The target is Immunity protein 50 from Actinopolymorpha, or possibly one domain of it: MDESAVLFEGCRPWTEPGASAYEPELLDGRMLHFHEMDLQRIEIEPEQRRLTLWLRWHPDWLPEEIRDSPVARIEPHGARVVDWQEEPVEDLPPGVGREVCGVDFYPPNLLHFQSFNVAFTARVRRVSLAVLPTER

The starting design is a 66-residue minibinder: MPSDYRKLRFDFPEVNLSEEEVERLVQAVEELVRTELGSNDFVIRSFRLPNGGLSIVVAYKDPSNQ

The site spans several target strands and neighboring loops. In the starting complex, the binder's first strand sets Lys7 against the backbone of target His35 and Val100, and pairs Arg9 with target Asp104. Its second strand lays Arg45 and Phe47 around target Glu87 and Phe116, the following loop reaches target Tyr106, and the third strand meets target Cys101, Gln114 and Phe116.

All structures and changes in binding described here are computed, not measured. Each mutant of the binder is compared with the parent sequence, meaning the best design so far. Residues numbered above 66 belong to the target, and the rest belong to the binder unless marked otherwise.

Where P2S+R6N is made, predicted affinity is essentially preserved. Pro2 only grazes target His58, whereas serine hydrogen bonds to it, but Met1 loses its contact with target Glu99. Neither residue at position 6 engages the target steadily. The small gain and loss may cancel, and the parent sequence stays.

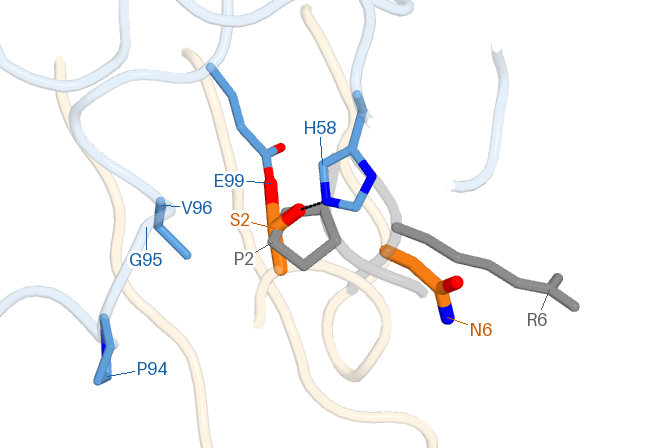
P2S+R6N near target His58, Val96 and Glu99, with old side chains in gray, new ones in orange and target residues in blue. The close-ups each come from a single predicted structure, whose polar contacts are dashed; the text goes by what most predictions agree on, which may be fewer bonds.

The way I see it, F47E+L49F is a large loss for predicted binding. Phe47 covers a broad target patch that includes Gln85, Glu87, Gln114 and Ala119, while Leu49 rests on His112. The mutant cannot be placed reliably. Trading an aromatic ring for a carboxylate beside Glu87 is a plausible cause, although the added bulk at 49 may contribute.

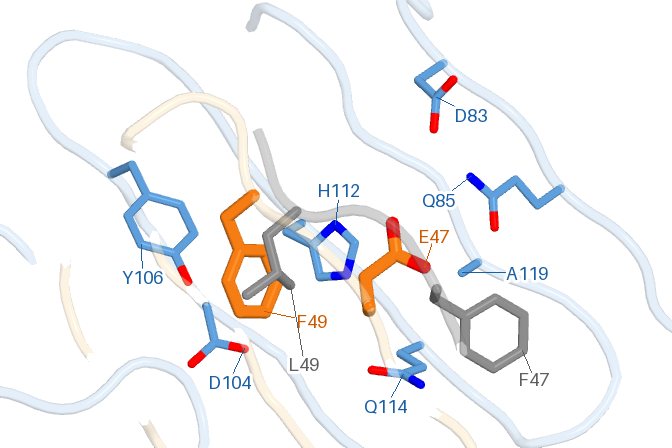
F47E+L49F with target Gln85, His112, Gln114 and Ala119.

What happens to predicted binding with P2Q+R48A is that it stays about level. Gln2 adds packing and a hydrogen bond at target His58, while contacts elsewhere lapse, including the salt bridge from Arg45 to target Asp91. Ala48 keeps the hydrogen bond that Arg48 makes to target Gln85, since that bond uses the binder's backbone. Neither mutation is kept.

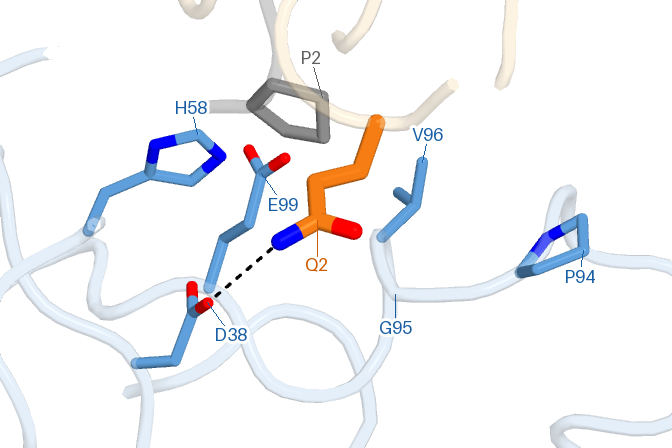
P2Q with target His58, Pro94 and Glu99.

Modeling suggests that R45F+S46H+F47M, versus the parent sequence, greatly loosens binding. Phenylalanine lacks the hydrogen bond donors that arginine offers the backbone of target Pro88, as well as the charge that pairs with Asp91. Methionine gives up the flat face of Phe47, and Ser46 has little contact to lose. No dependable complex emerges, so the blame cannot be divided.

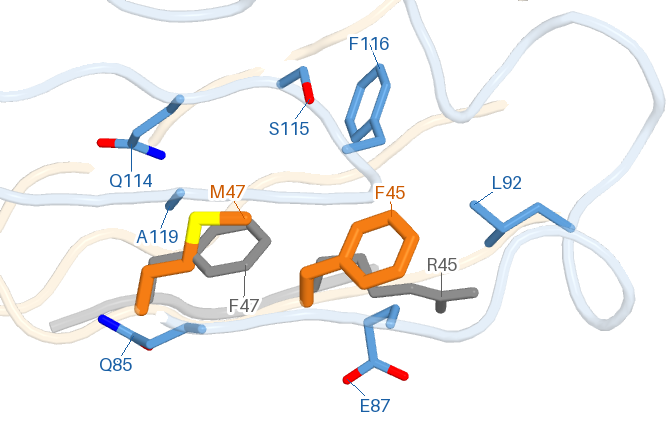
R45F and F47M with target Gln85, Glu87, Leu92 and Phe116.

The predicted interaction between the target and the Y5P+P50T mutant suffers badly. In the parent sequence, Tyr5 lies against target Pro93 and Val96, and Pro50 against Tyr106, His112 and Thr121. The mutant's position is uncertain. A proline may disrupt the first strand, while losing one may loosen the loop at 50.

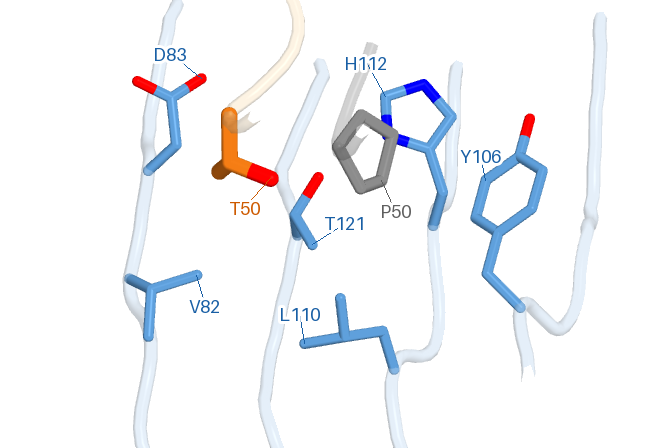
P50T with target Tyr106, His112 and Thr121.

Where M1Q+P50D+A59V is made, computed affinity falls steeply. The original residues touch target Glu99, the Tyr106 patch and Phe116, respectively, and their replacements cannot be located with confidence. Aspartate would put a charge where a nonpolar ring fits. This second setback involving Pro50 suggests that the proline matters, though it has not been changed alone.

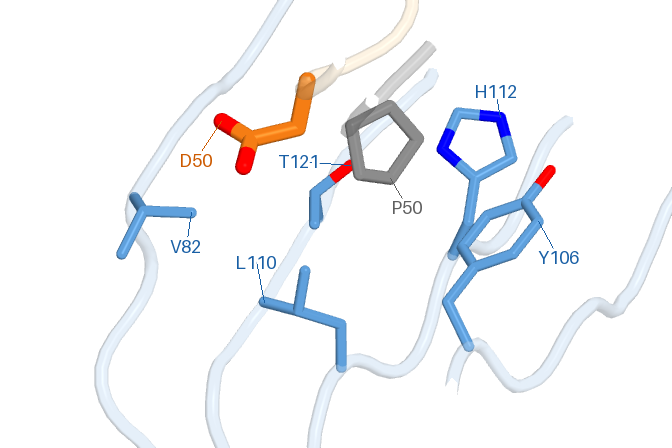
P50D with target Tyr106, Leu110, His112 and Thr121.

As I read the prediction, R45V+S55L is a heavy loss for binding. Valine cannot reproduce the polar links from Arg45 to target Pro88 and Asp91, and leucine lacks the hydroxyl with which Ser55 can bond to Gln114. Either loss could matter, but there is no trustworthy model of the complex to distinguish them.

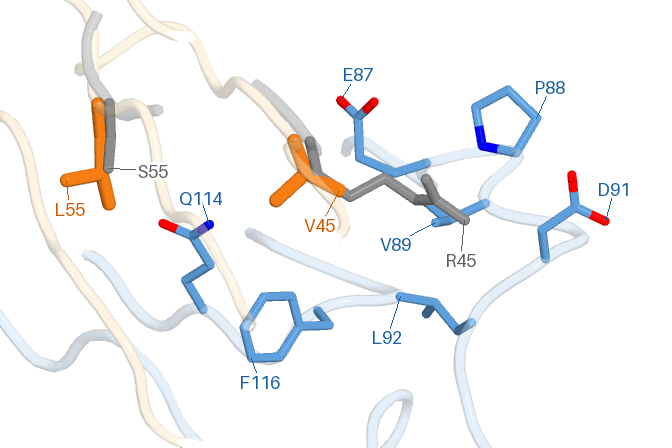
R45V+S55L with target Pro88, Asp91, Gln114 and Phe116.

What happens to modeled binding with S3N+K7R+F47L is that it goes down. Asn3 gains a hydrogen bond to target Glu99, and Arg7 forms a salt bridge there while keeping lysine's bonds to the target backbone. Leu47, however, no longer reaches Glu87 or the stretch from Phe116 to Val118, and Arg45 lets go of Pro88 and Asp91. The losses along the second strand appear to outweigh the gains.

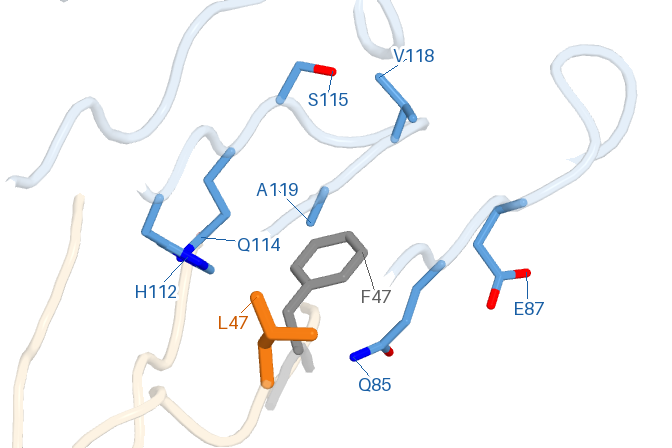
F47L with target Gln85, Glu87, Gln114 and Ala119.

The modeled complex suggests that N51T+V58L, versus the parent sequence, tightens binding. Thr51 leans on target Tyr106 as asparagine does, and position 58 only brushes Phe116 before and after. Met1 gains contact with Phe116, while Phe47 loses it along with Asn117. These contacts do not explain the improvement. Both mutations enter the parent sequence.

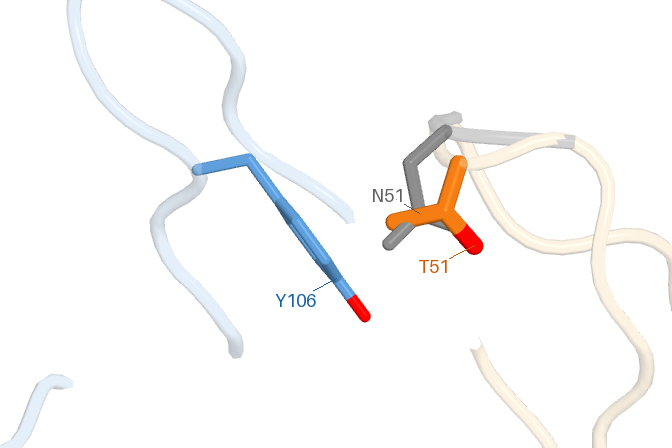
N51T beside target Tyr106.

The computed interaction between the target and the K7I+R45I mutant suffers. Both isoleucines preserve the packing of the residues they replace. However, Lys7's hydrogen bonds to the backbone of target His35 and Val100 disappear, as do the salt bridge it now makes with Glu99 and the bond from Arg45 to Pro88. Shedding these polar contacts together, with no new ones in return, probably accounts for the decline.

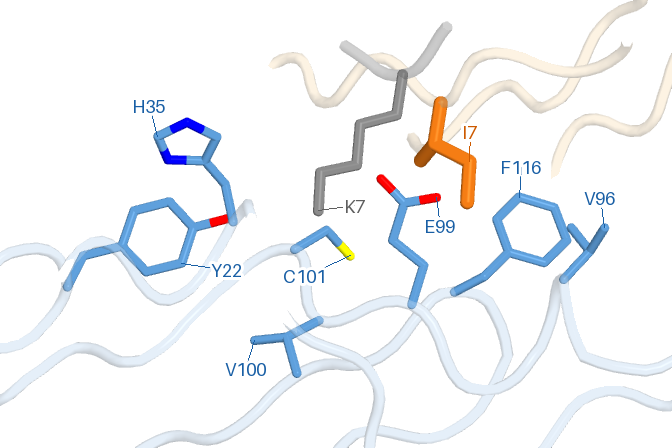
K7I with target His35, Glu99, Val100 and Phe116.

Where P2W+K7W+R45V is made, predicted affinity drops sharply. Pro2 sits at the fringe of the interface, but Lys7 and Arg45 are again removed together, now with a bulky indole to accommodate near target Glu99 and Phe116. Crowding may compound the lost polar contacts, although the binding arrangement is too uncertain to show this.

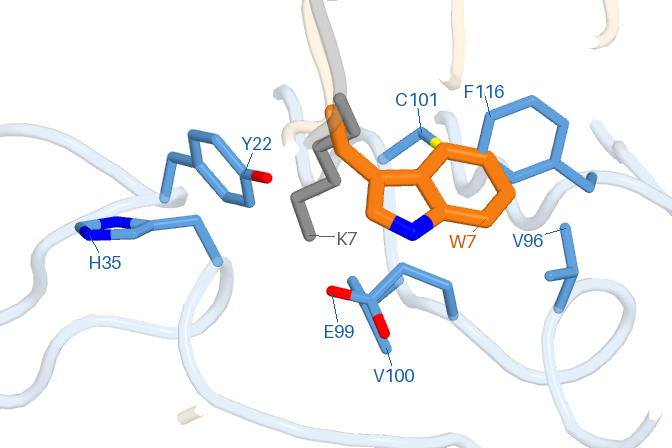
K7W, laid onto the pose of the parent sequence, with target His35, Glu99 and Phe116.

The way I see it, F47L+T51Q+V57E is a major loss for modeled binding. Leu47 keeps target Gln114 and Ala119 but gives up Gln85 and Glu87, and Met1 also loses contacts. Gln51 adds a hydrogen bond to the backbone of Pro107, and Glu57 adds one to Gln114. These bonds seem unable to repay the reduced packing and the likely cost of burying a charge against Cys101 and Phe116.

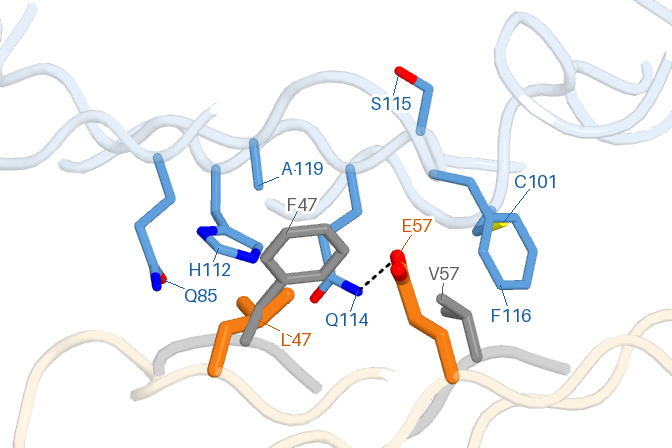
F47L and V57E with target Gln85, Cys101, Gln114 and Phe116.

With P2E+R45Q, expected binding goes down. Gln45 still touches target Phe116 but loses arginine's contact with Glu87 and its hydrogen bond to Pro88. Glu2 finds no lasting partner, and Met1 leaves Val96 and Glu99. A shorter, neutral residue at 45 and an extra negative charge may both be poor matches for this acidic region.

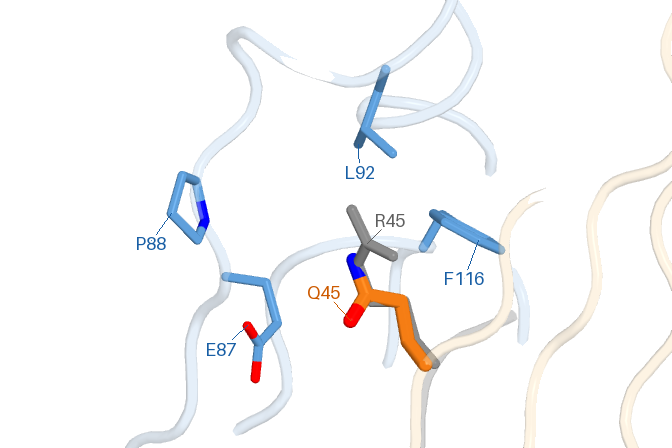
R45Q with target Glu87, Pro88, Leu92 and Phe116.

The modeled complex suggests that R45I+V57N leaves binding about unchanged from the parent sequence. Ile45 loses the bond to target Pro88 and settles against Glu87 and Leu92. Asn57 keeps valine's contacts with Cys101 and Phe116 and adds a hydrogen bond to Gln114, without glutamate's charge. A gain at 57 may therefore offset a loss at 45. The pair is not adopted.

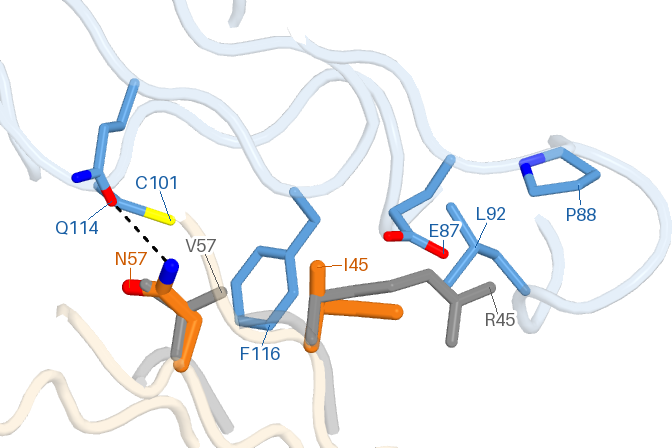
R45I+V57N with target Glu87, Leu92, Cys101 and Gln114.

The predicted interaction between the target and the R45I+L49F+V57I mutant suffers severely. Arginine's hydrogen bonding is removed with no polar replacement at 57, and larger side chains must fit against target His112 and against Cys101 and Phe116. With no convincing placement of the binder, crowding is only a guess, but L49F has now appeared in two large losses.

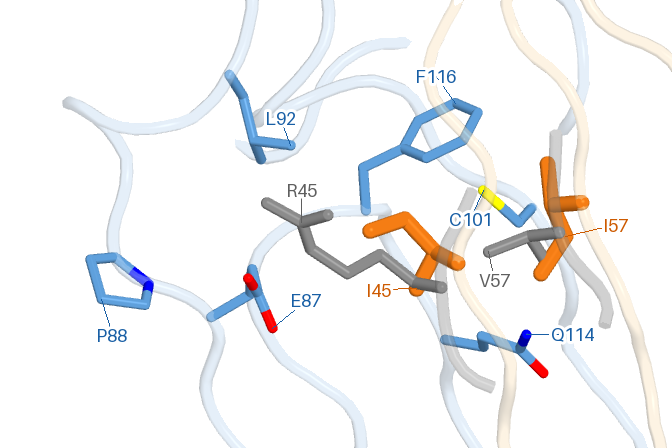
R45I and V57I with target Glu87, Cys101, Gln114 and Phe116.

Where R9Y+F47I is made, computed affinity plunges. Arg9 bonds to the backbone of target Cys101 and forms a salt bridge with Asp104, which tyrosine cannot replace. Branched isoleucine is also unlikely to cover the same surface as the Phe47 ring. The mutant's own contacts are unresolved, and either mutation could be responsible.

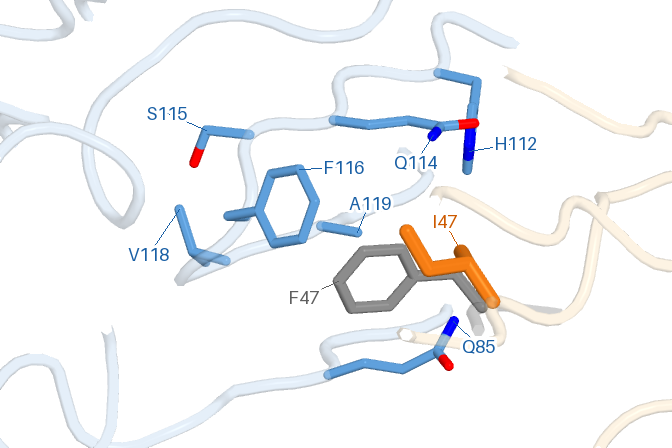
F47I with target Gln85, Gln114, Phe116 and Ala119.

As I read the prediction, K7I+V43A+V57N is a gain for binding. Ile7 gives up lysine's polar contacts and nestles against target Val96, Glu99 and Phe116. Position 43 exchanges contact with Leu92 for Phe116, and Arg45 picks up Leu92. Asn57 retains valine's packing while hydrogen bonding to Gln114 and the backbone of Ser115 and Phe116.

Both K7I and V57N appear earlier alongside R45I without a net benefit, so keeping Arg45 may be what differs, though V43A could also contribute. All three mutations join the parent sequence.

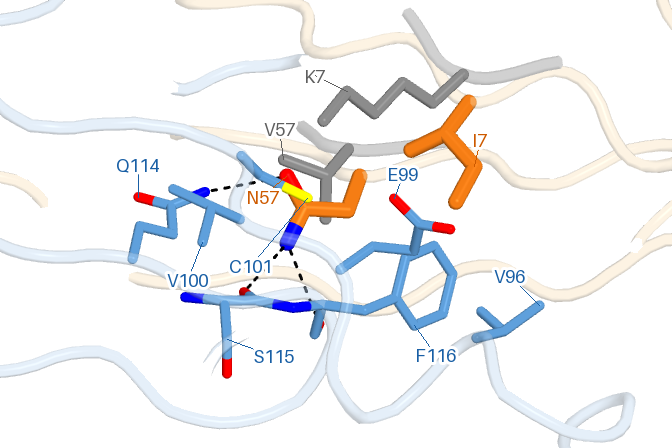
K7I and V57N with target Val96, Glu99, Gln114, Ser115 and Phe116.

What happens to predicted binding with V15P+S46T is that it goes up. Position 15 has no steady target contact in either form, and Thr46, like serine, merely skims Glu87. Elsewhere, the backbone of Ile7 bonds to target His35, Ser3 bonds to Glu99, and Pro2 meets target His58, while Arg9 and Asn57 lose their bonds to the target backbone. The benefit may be indirect, since proline can stiffen a loop and threonine favors strands. Both mutations are carried forward.

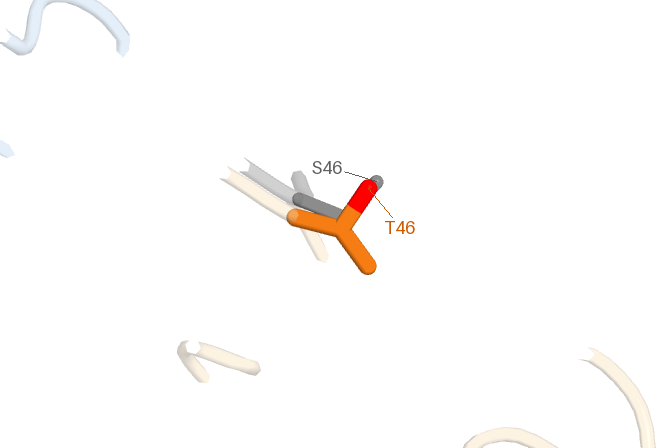
S46T, with no target residue near enough to be drawn.

The modeled complex suggests that R6D+L17P, versus the parent sequence, loosens binding. Arg6 lightly touches target Glu36 and Trp61, whereas Asp6 has no steady contact, and neighboring Ile7 loses its backbone hydrogen bonds to target His35 and Glu36. Repulsion between the carboxylates may displace the strand. Position 17 stays out of the interface, but proline there could disturb the fold. The mutant is set aside.

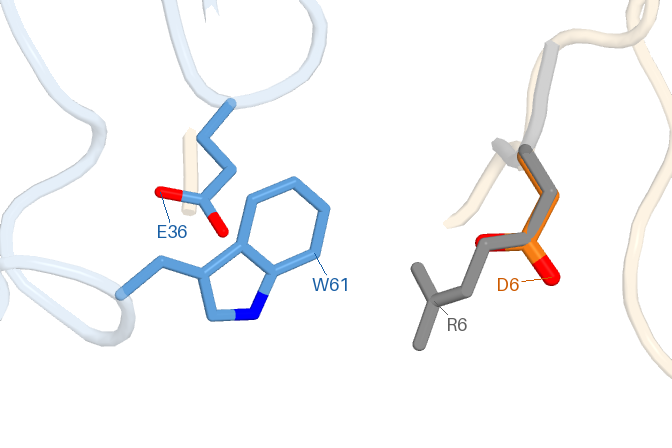
R6D with target Glu36 and Trp61.

The best design overall carries K7I+V15P+V43A+S46T+N51T+V57N+V58L and is predicted to bind far better than the starting design: MPSDYRILRFDFPEPNLSEEEVERLVQAVEELVRTELGSNDFAIRTFRLPTGGLSINLAYKDPSNQ

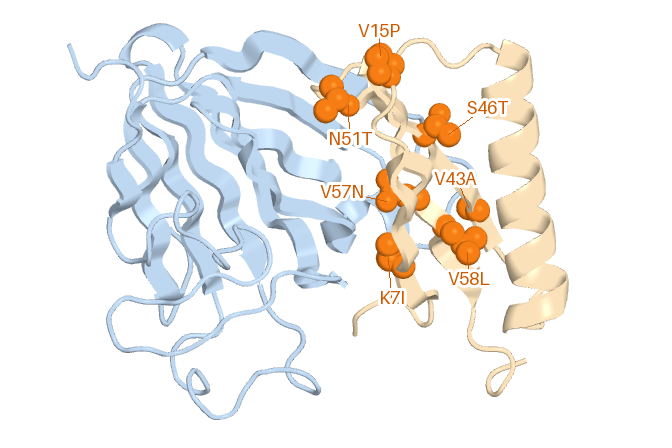
The whole final complex, with the target in pale blue, the binder in pale orange and side chains that differ from the start as orange spheres.

For this target, the predictions favor a binder whose strands gather around target Phe116 and Gln114, combining packing with well-placed polar groups. Because every mutant changes several residues, the preferences at single positions are inferences. The most consistent is for phenylalanine at binder position 47, spread between target Gln85, Glu87 and the segment from Gln114 to Ala119. Arginine is favored at 45, where it can pack along its length and reach Pro88 and Asp91, although isoleucine is tolerated alongside Asn57. Position 57 suits a small, neutral amide that touches Cys101 and Phe116 while bonding to Gln114. With Arg45 and Asn57 present, isoleucine at 7 and alanine at 43 fill out the nonpolar surroundings of Phe116.

Around this center, the favored design keeps Arg9 opposite target Asp104, Ser55 bonded to Gln114, Tyr5 on Pro93 and Val96, a small Ala59 on Phe116, and Pro50 and Thr51 against Tyr106. The binder's backbone also takes part, with position 7 bonding to target His35 and Glu36 and position 48 to Gln85. Pro15, Thr46 and Leu58 accompany predicted gains with little or no direct contact.

The predictions argue against replacing Phe47 or Pro50, stripping the polar contacts at 7 and 45 together, introducing bulky aromatics at 7 or 49, and placing proline in the first strand. They also disfavor new carboxylates near this acidic surface, since every mutant that introduces one is predicted to bind less well.